The target is a GIY-YIG nuclease family protein from the Bacteroidota/Chlorobiota group.

Target sequence: MNFVYVLKSQQDGKRYIGLTNNLEKRLRQHNSGKVKSTKNRRPFSLVYYEEFEDRSEAAQREKFFKTGKGREFLNNKLMVL

Starting antibody Fv, with heavy and light chains each numbered sequentially: VH: QVQLVQSGAELKKPGSSVKVSCKASGYTFDVYPINWVKQAPGQGLEWIGRILTNTDTTHYNQDFKDKATLTVDKSTNTAYMELSSLRSEDTAVYYCARSLIYTIYDWGQGTLVTVSS VL: DIQMTQSPSTLSASVGDRVTITCKASENIDEELSWYQQKPGKAPKLLIYGASFLQTGVPSRFSGSGSGTDFTLTISSLQPDDFATYYCGQNYSDVNTFGQGTKVEVK

The two are predicted to dock like this:
Amino acid sequence: MNFVYVLKSQQDGKRYIGLTNNLEKRLRQHNSGKVKSTKNRRPFSLVYYEEFEDRSEAAQREKFFKTGKGREFLNNKLMVL
Amino acid sequence: QVQLVQSGAELKKPGSSVKVSCKASGYTFDVYPINWVKQAPGQGLEWIGRILTNTDTTHYNQDFKDKATLTVDKSTNTAYMELSSLRSEDTAVYYCARSLIYTIYDWGQGTLVTVSS
Amino acid sequence: DIQMTQSPSTLSASVGDRVTITCKASENIDEELSWYQQKPGKAPKLLIYGASFLQTGVPSRFSGSGSGTDFTLTISSLQPDDFATYYCGQNYSDVNTFGQGTKVEVK
Repeated sequence: MNFVYVLKSQQDGKRYIGLTNNLEKRLRQHNSGKVKSTKNRRPFSLVYYEEFEDRSEAAQREKFFKTGKGREFLNNKLMVL
Repeated sequence: QVQLVQSGAELKKPGSSVKVSCKASGYTFDVYPINWVKQAPGQGLEWIGRILTNTDTTHYNQDFKDKATLTVDKSTNTAYMELSSLRSEDTAVYYCARSLIYTIYDWGQGTLVTVSS
Repeated sequence: DIQMTQSPSTLSASVGDRVTITCKASENIDEELSWYQQKPGKAPKLLIYGASFLQTGVPSRFSGSGSGTDFTLTISSLQPDDFATYYCGQNYSDVNTFGQGTKVEVK
């Protein structure tokens, strides 16, 4: 199973988008300071994810979330009460 | 604090159905999956399935695929499990449980379903 | 499905004893294993996740170890509150599975 995930930094309030095959382990790595790109933005909370059996589809979805349309999707999804 | 409050005990006849509710509070409902777990009297834990509350995607244990149906109502932060064609071996305590992804962190108090003739 | 086998099924112990429970997976699950405690009439409670991480509020006498297929829960000095049934559960696949349980009872 592949996961495209969205974190929110409690330090800067900004999102982080990633791809992994083990989301629980990856979240622990982010919050323990083992990920260089996010070390100084800890702690993080998980705010959204999607599952994919196909890694290629997951990679395409990750790229989509980093586009303007992808940000609009996430803004609408995460503002739903 | 995370709370999962389940509906009350049920006494059912063979061949009927039952719908158990699980109302969640204390966290963002549509981020974390809800799982359902069976525990027959004096027995261990048996995972029934999981519903992803963000996409309504369901994953079932093959043994429960024709027995259980999992749904959610996001407007009330409530998960449901419906058991069909009840038989005596369906007599158990049923738990709802919140997972991060697959790891279960929080459990409801359980719902006793008794199936007797 | 990944089968989980616990040993022993029942364990008699006294307060102060070091208690060890093992769990074996039928295939590699990396460190994706959890330990649960359950007392009669109550829901299970998470003790350990990711094989070795202690859940908040769980006493430090509990510890977990292992990776791959072989895992251990240890209670360093058994307390009266620790008489309960313990389950392992794997969190590696999208089909969760549990061990059959280990009952820890008064010797």

All structures and binding effects here are computed, not measured, and may be mistaken.

The first mutant combines heavy P33S in CDR-H1 with light F53Y in CDR-L2. The proline grazes target Y49, and the phenylalanine rests against target R28. The pair is expected to enhance affinity. Both new residues keep those contacts, while heavy V31 gains target Y49, heavy L100 and I101 gain target L46, and some other contacts lapse. Removing proline may let the loops settle differently, though neither mutation can be credited alone. Both are carried forward.

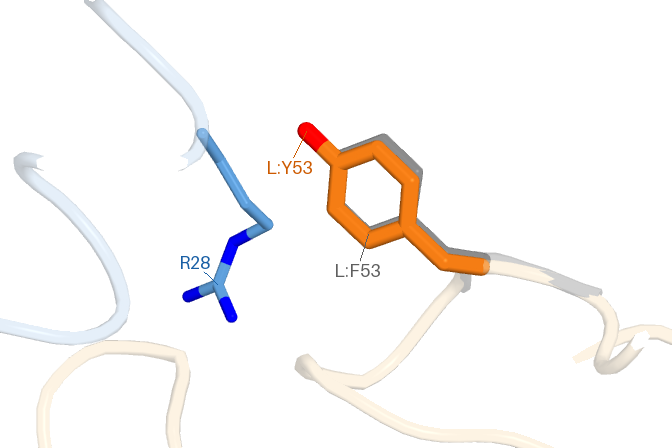
Light F53Y beside target R28, with the old side chain gray, the new one orange and the target blue. In every panel, a dashed line is a polar contact in that particular model; the text counts only contacts that most of the models share.

Heavy S33R and light Y53N revisit these positions, where serine skims target Y49 and tyrosine lies against target R28. This mutant is expected to reduce affinity relative to the best design so far. The arginine hydrogen-bonds to target Y49 and forms a salt bridge with target E51, but heavy H59 loses its bond to that glutamate, and the asparagine hardly reaches target R28. Losing an aromatic face against target R28 may outweigh the new bonds.

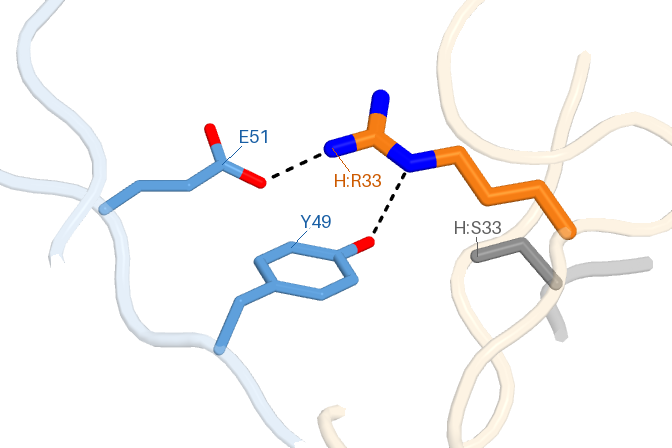
Heavy S33R with target Y49 and E51.

In CDR-H3, heavy I101T replaces a side chain nestled among target F3, L23, E24, L46 and Y49. It comes with heavy Y102W, whose tyrosine contacts target F3, hydrogen-bonds to target E51 and bonds through its backbone to target E24. A large reduction in affinity is expected. Threonine bonds to target E24, while tryptophan touches target M1 and F3 but loses the tyrosine's hydrogen bonds. Likely costs are a polar group in a mostly hydrophobic patch and the missing link to target E51.

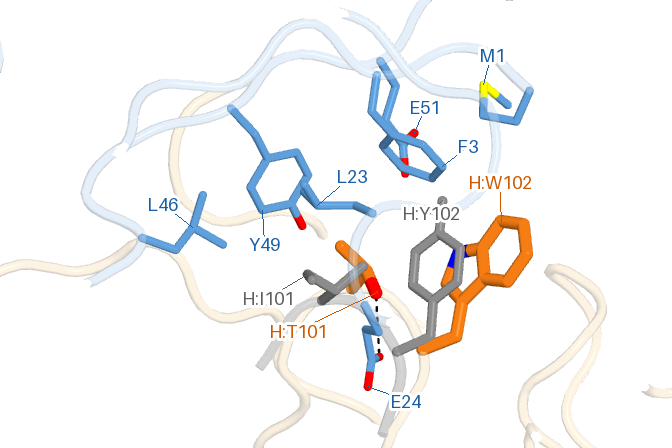
Heavy I101T and Y102W among target F3, L23, E24, Y49 and E51.

Next, heavy S33L is paired with the framework mutation light Y49P. The old residues make only glancing contact, with target Y49 and R28 respectively. These changes are expected to reduce affinity sharply. The new residues remain peripheral, but heavy L52, N54 and H59 lose target contacts. Proline may distort the framework, or leucine may crowd the neighboring CDR-H2.

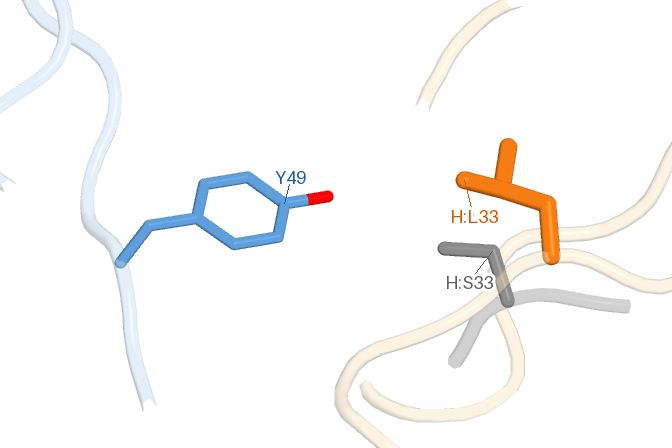
Heavy S33L near target Y49.

Heavy T57I alters a CDR-H2 residue with no lasting target contact, while heavy I101V shortens the side chain that meets target F3, L23, E24, L46 and Y49. Together they are expected to enhance affinity. Valine keeps these partners except target L46, and heavy I57 stays off the target. A smaller branched hydrophobe evidently fits, but the contacts do not explain the gain. Both mutations join the best design so far.

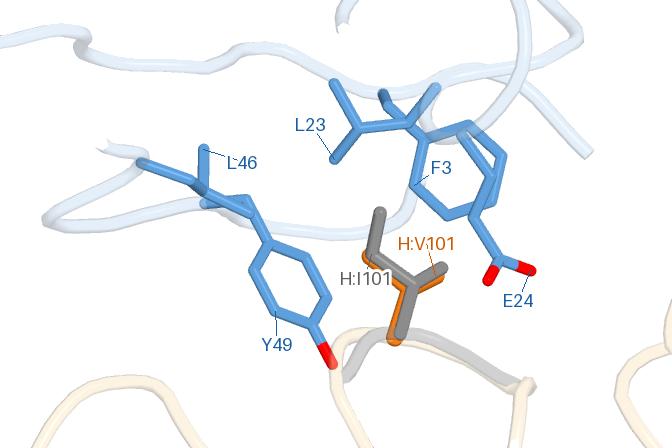
Heavy I101V among target F3, L23, E24, L46 and Y49.

Now consider heavy Y102L with light Y53F. The heavy tyrosine lies against target F3 and E51 and hydrogen-bonds to the latter; the light one covers target R28. Affinity is expected to be greatly reduced. Leucine makes only a backbone bond to target E24, whereas phenylalanine still covers target R28. The loss of the heavy tyrosine's ring and hydroxyl is therefore the likelier cause.

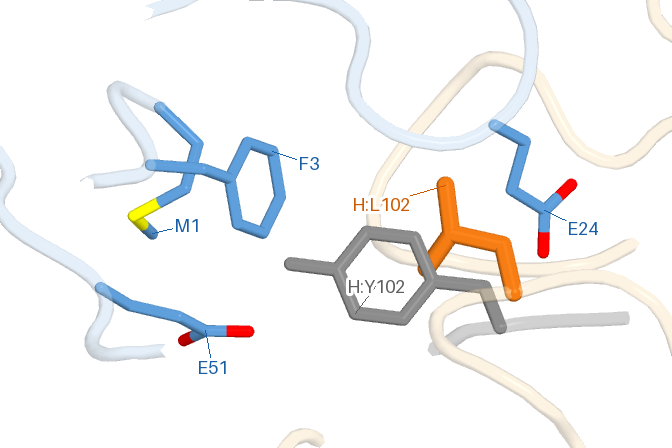
Heavy Y102L with target M1, F3, E24 and E51.

Heavy D30N changes a CDR-H1 residue without a stable target partner, and heavy T55F changes a CDR-H2 residue that brushes target Y48 and K77. The combination is expected to reduce affinity. Asparagine just reaches target L81, and phenylalanine settles against target Y48 and K77, while heavy Y102 stops packing against target E51. These shifts give no clear explanation, and they show that added contact need not improve a prediction.

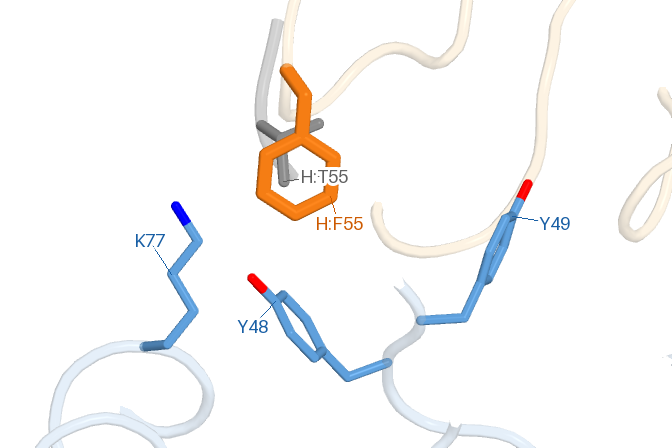
Heavy T55F with target Y48, Y49 and K77.

Another mutant joins heavy D30N, at that unengaged aspartate, to heavy L100F in CDR-H3, where leucine touches target L46. Expected affinity is essentially unchanged, so neither is kept. The asparagine again grazes target L81, and the ring spans target L27 and L46. This hydrophobic spot seems to have room for a larger side chain without obviously rewarding it.

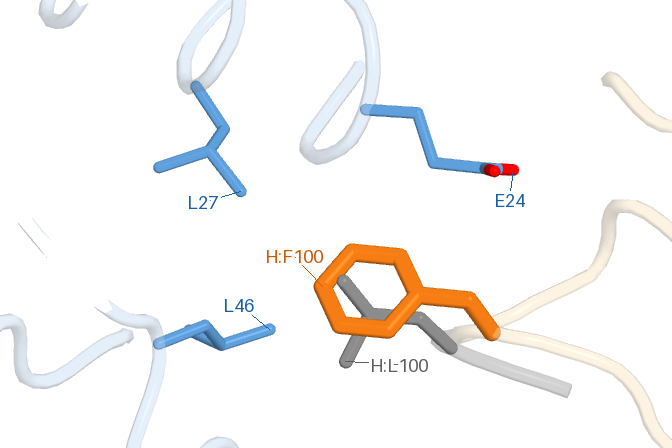
Heavy L100F with target E24, L27 and L46.

Light E32Q and D94P each remove a negative charge. The CDR-L1 glutamate hydrogen-bonds to target N22 and forms a salt bridge with target R28, but lies near the like-charged target E24; the CDR-L3 aspartate touches target M1. This mutant is expected to enhance affinity and becomes the best design so far. Glutamine retains target N22, light E31 gains a bond to it as light D30 loses one, and proline skims target M1 and E51. Relief from repulsion may simply offset the lost salt bridge, and proline may stiffen its loop, so the source of the gain is uncertain.

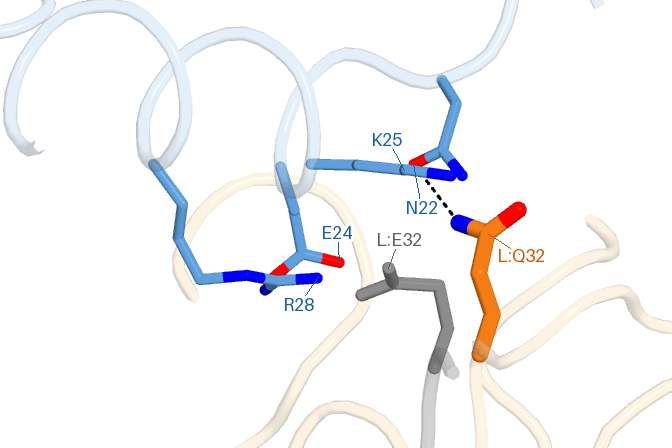
Light E32Q with target N22, E24, K25 and R28.

Heavy D30N and T55F return on this new background, where the aspartate still lacks a target partner and the threonine brushes target Y48 and K77. Little change in affinity is expected, and the pair is set aside. Asparagine makes no lasting contact, while phenylalanine now meets target Y48, Y49 and L81, and heavy D56 and I57 also engage the target. Those additions may cancel the earlier penalty, suggesting that a mutation's effect depends on its background.

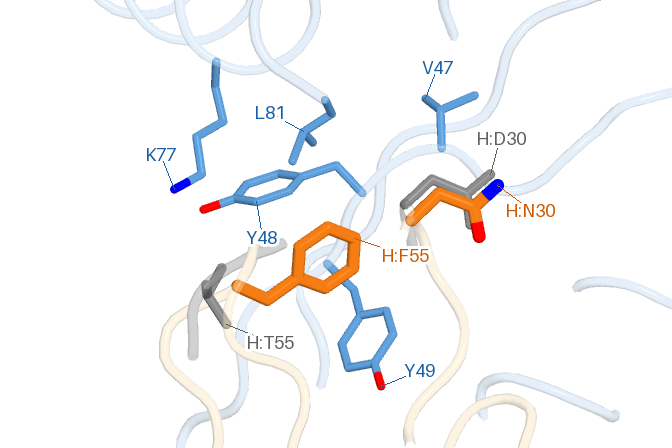
Heavy T55F and D30N with target V47, Y48, Y49, K77 and L81.

Heavy T55F, on the fringe of target Y48 and K77, is then combined with heavy Y102T, which replaces the ring against target F3 and E51. The expected result is strongly reduced affinity. The complex cannot be modelled reliably, so no new contacts can be read. Since mutants carrying heavy T55F have otherwise fared less badly, suspicion falls mainly on losing the tyrosine.

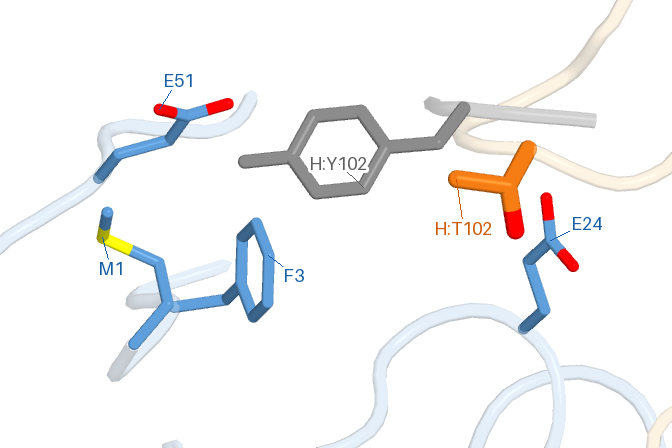
Heavy Y102T with target M1, F3, E24 and E51.

The same peripheral threonine is replaced in a mutant pairing heavy T55F with light Q32E, which reverts the glutamine bonded to target N22. Affinity is expected to hold about level, and neither is adopted. Phenylalanine contacts target Y48, Y49 and L81. Glutamate recovers both its attraction to target R28 and its repulsion from target E24, which may roughly balance.

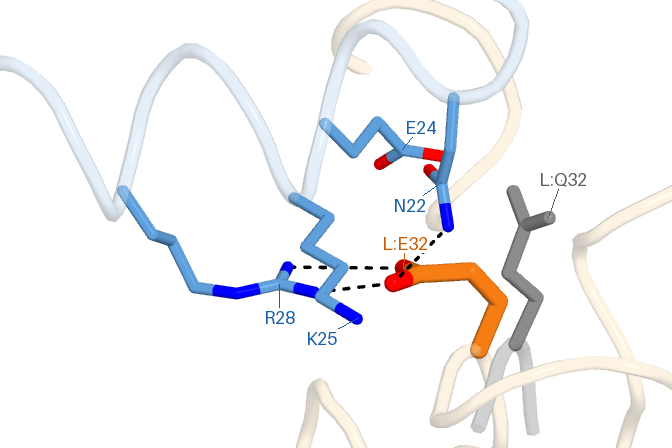
Light Q32E beside target N22, E24, K25 and R28.

What happens when light Q32E, at the contact with target N22, accompanies heavy Y102T, at the contact with target F3 and E51? The mutant is expected to reduce affinity severely. Glutamate behaves as before, while threonine bonds to target E24 and leaves target F3 and E51. Because the reversion is tolerated in the preceding mutant, the likely lesson is that a small hydroxyl side chain cannot stand in for tyrosine's reach and aromatic surface.

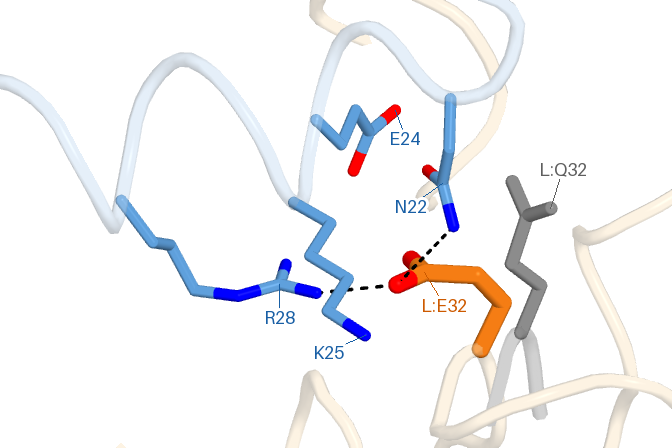
Light Q32E and target residues N22, E24, K25 and R28.

Heavy V101W enlarges the residue seated among target F3, L23, E24 and Y49, and light N91M replaces a CDR-L3 asparagine at the edge of target E24. A steep reduction in affinity is expected. No dependable bound arrangement emerges. Tryptophan is plausibly too bulky for the valine's niche, although methionine may contribute.

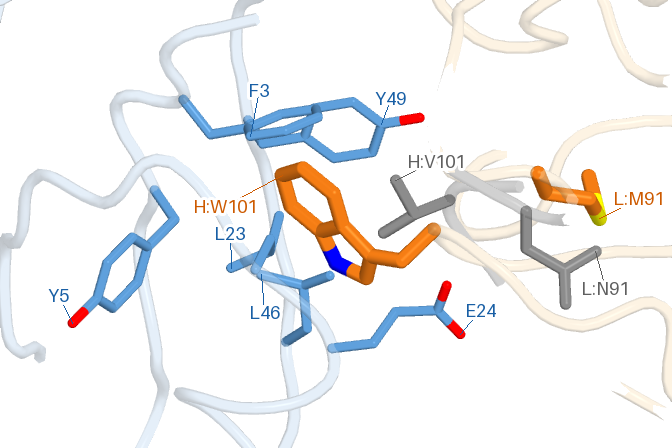
Heavy V101W and light N91M, overlaid on the earlier design's pose, with target F3, Y5, L23, E24, L46 and Y49.

Light Q32E and N91T change the glutamine bonded to target N22 and the asparagine grazing target E24. They are expected to leave affinity much as it is, and the best design so far stands. Threonine stays marginal, and glutamate again sits between target E24 and R28. This adds to the suggestion that either glutamate or glutamine can serve at light position 32.

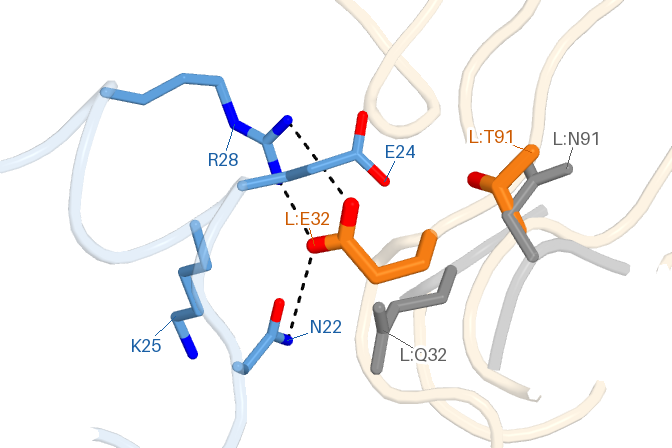
Light Q32E and N91T with target N22, E24, K25 and R28.

Heavy T103K replaces a CDR-H3 threonine that hydrogen-bonds to target E24, while light Y53W enlarges the ring against target R28. These mutations are expected to reduce affinity substantially. Lysine forms a salt bridge with target E24 but approaches the positive target R28, which keeps its aromatic contact yet loses its salt bridge to light E31. A long cation may upset this cluster of charges, though the tryptophan's bulk could also matter.

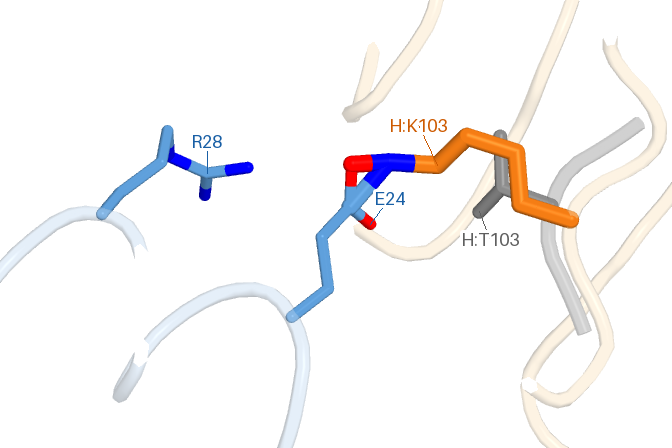
Heavy T103K with target E24 and R28.

Heavy N54F changes a CDR-H2 residue that lightly touches target V47, Y48 and K77, and heavy V101L changes the valine against target F3, L23, E24 and Y49. Expected affinity is greatly reduced. The modelled placement is too uncertain to assign contacts. Leucine branches farther from the backbone than valine or isoleucine and may fit poorly, but the phenylalanine could equally be responsible.

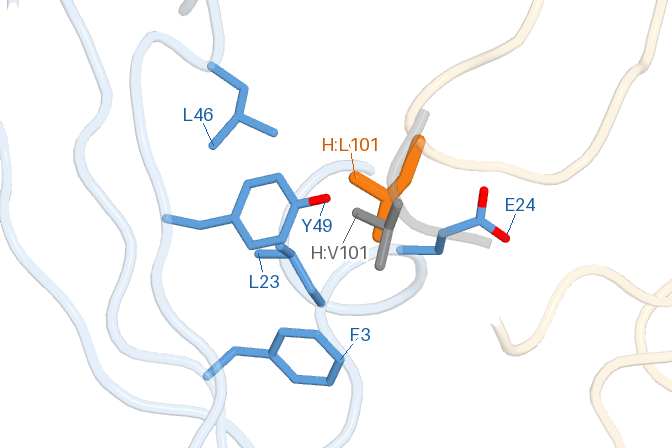
Heavy V101L with target F3, L23, E24, L46 and Y49.

The best design overall carries heavy P33S, T57I and I101V with light E32Q, F53Y and D94P. Together they are expected to enhance affinity greatly over the start, and the interface is modelled with confidence.

Final sequence: VH: QVQLVQSGAELKKPGSSVKVSCKASGYTFDVYSINWVKQAPGQGLEWIGRILTNTDITHYNQDFKDKATLTVDKSTNTAYMELSSLRSEDTAVYYCARSLVYTIYDWGQGTLVTVSS VL: DIQMTQSPSTLSASVGDRVTITCKASENIDEQLSWYQQKPGKAPKLLIYGASYLQTGVPSRFSGSGSGTDFTLTISSLQPDDFATYYCGQNYSPVNTFGQGTKVEVK

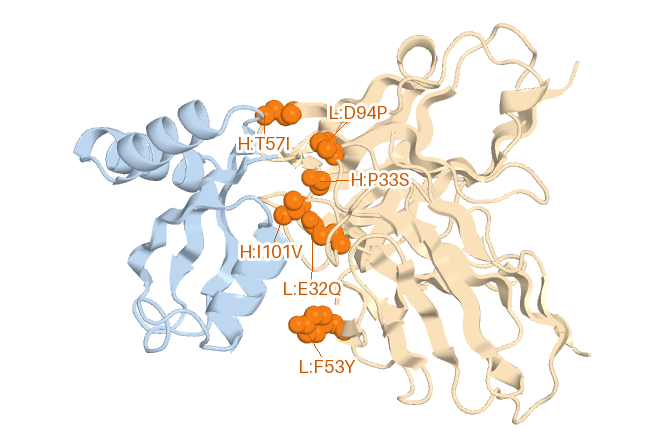
The final complex, with the target pale blue, the binder pale orange and side chains that differ from the start as orange spheres.

Against this target, the predictions favor an interface centered on CDR-H3. Heavy position 101 suits a compact, beta-branched hydrophobe such as valine against target F3, L23 and Y49. Heavy 102 favors tyrosine, which reaches target F3 and hydrogen-bonds to target E51, and heavy 103 suits a small neutral hydrogen-bond donor for target E24. Nonpolar heavy V31, L52 and L100 cover the target strand from L46 to Y49, with a small serine nearby at heavy 33. On the light chain, the favored arrangement sets an aromatic ring at 53 and glutamate at 31 against target R28, with glutamine or glutamate at 32 bonding to target N22.

The predictions disfavor mutants that replace heavy Y102, put a polar, bulky or differently branched residue at heavy 101, enlarge heavy 33, place lysine at heavy 103 or introduce proline at light 49. A larger ring at heavy 55 or 100 brings no evident benefit. Because the mutations come in pairs, these preferences are inferences, firmest where several mutants agree, as at heavy 101 and 102.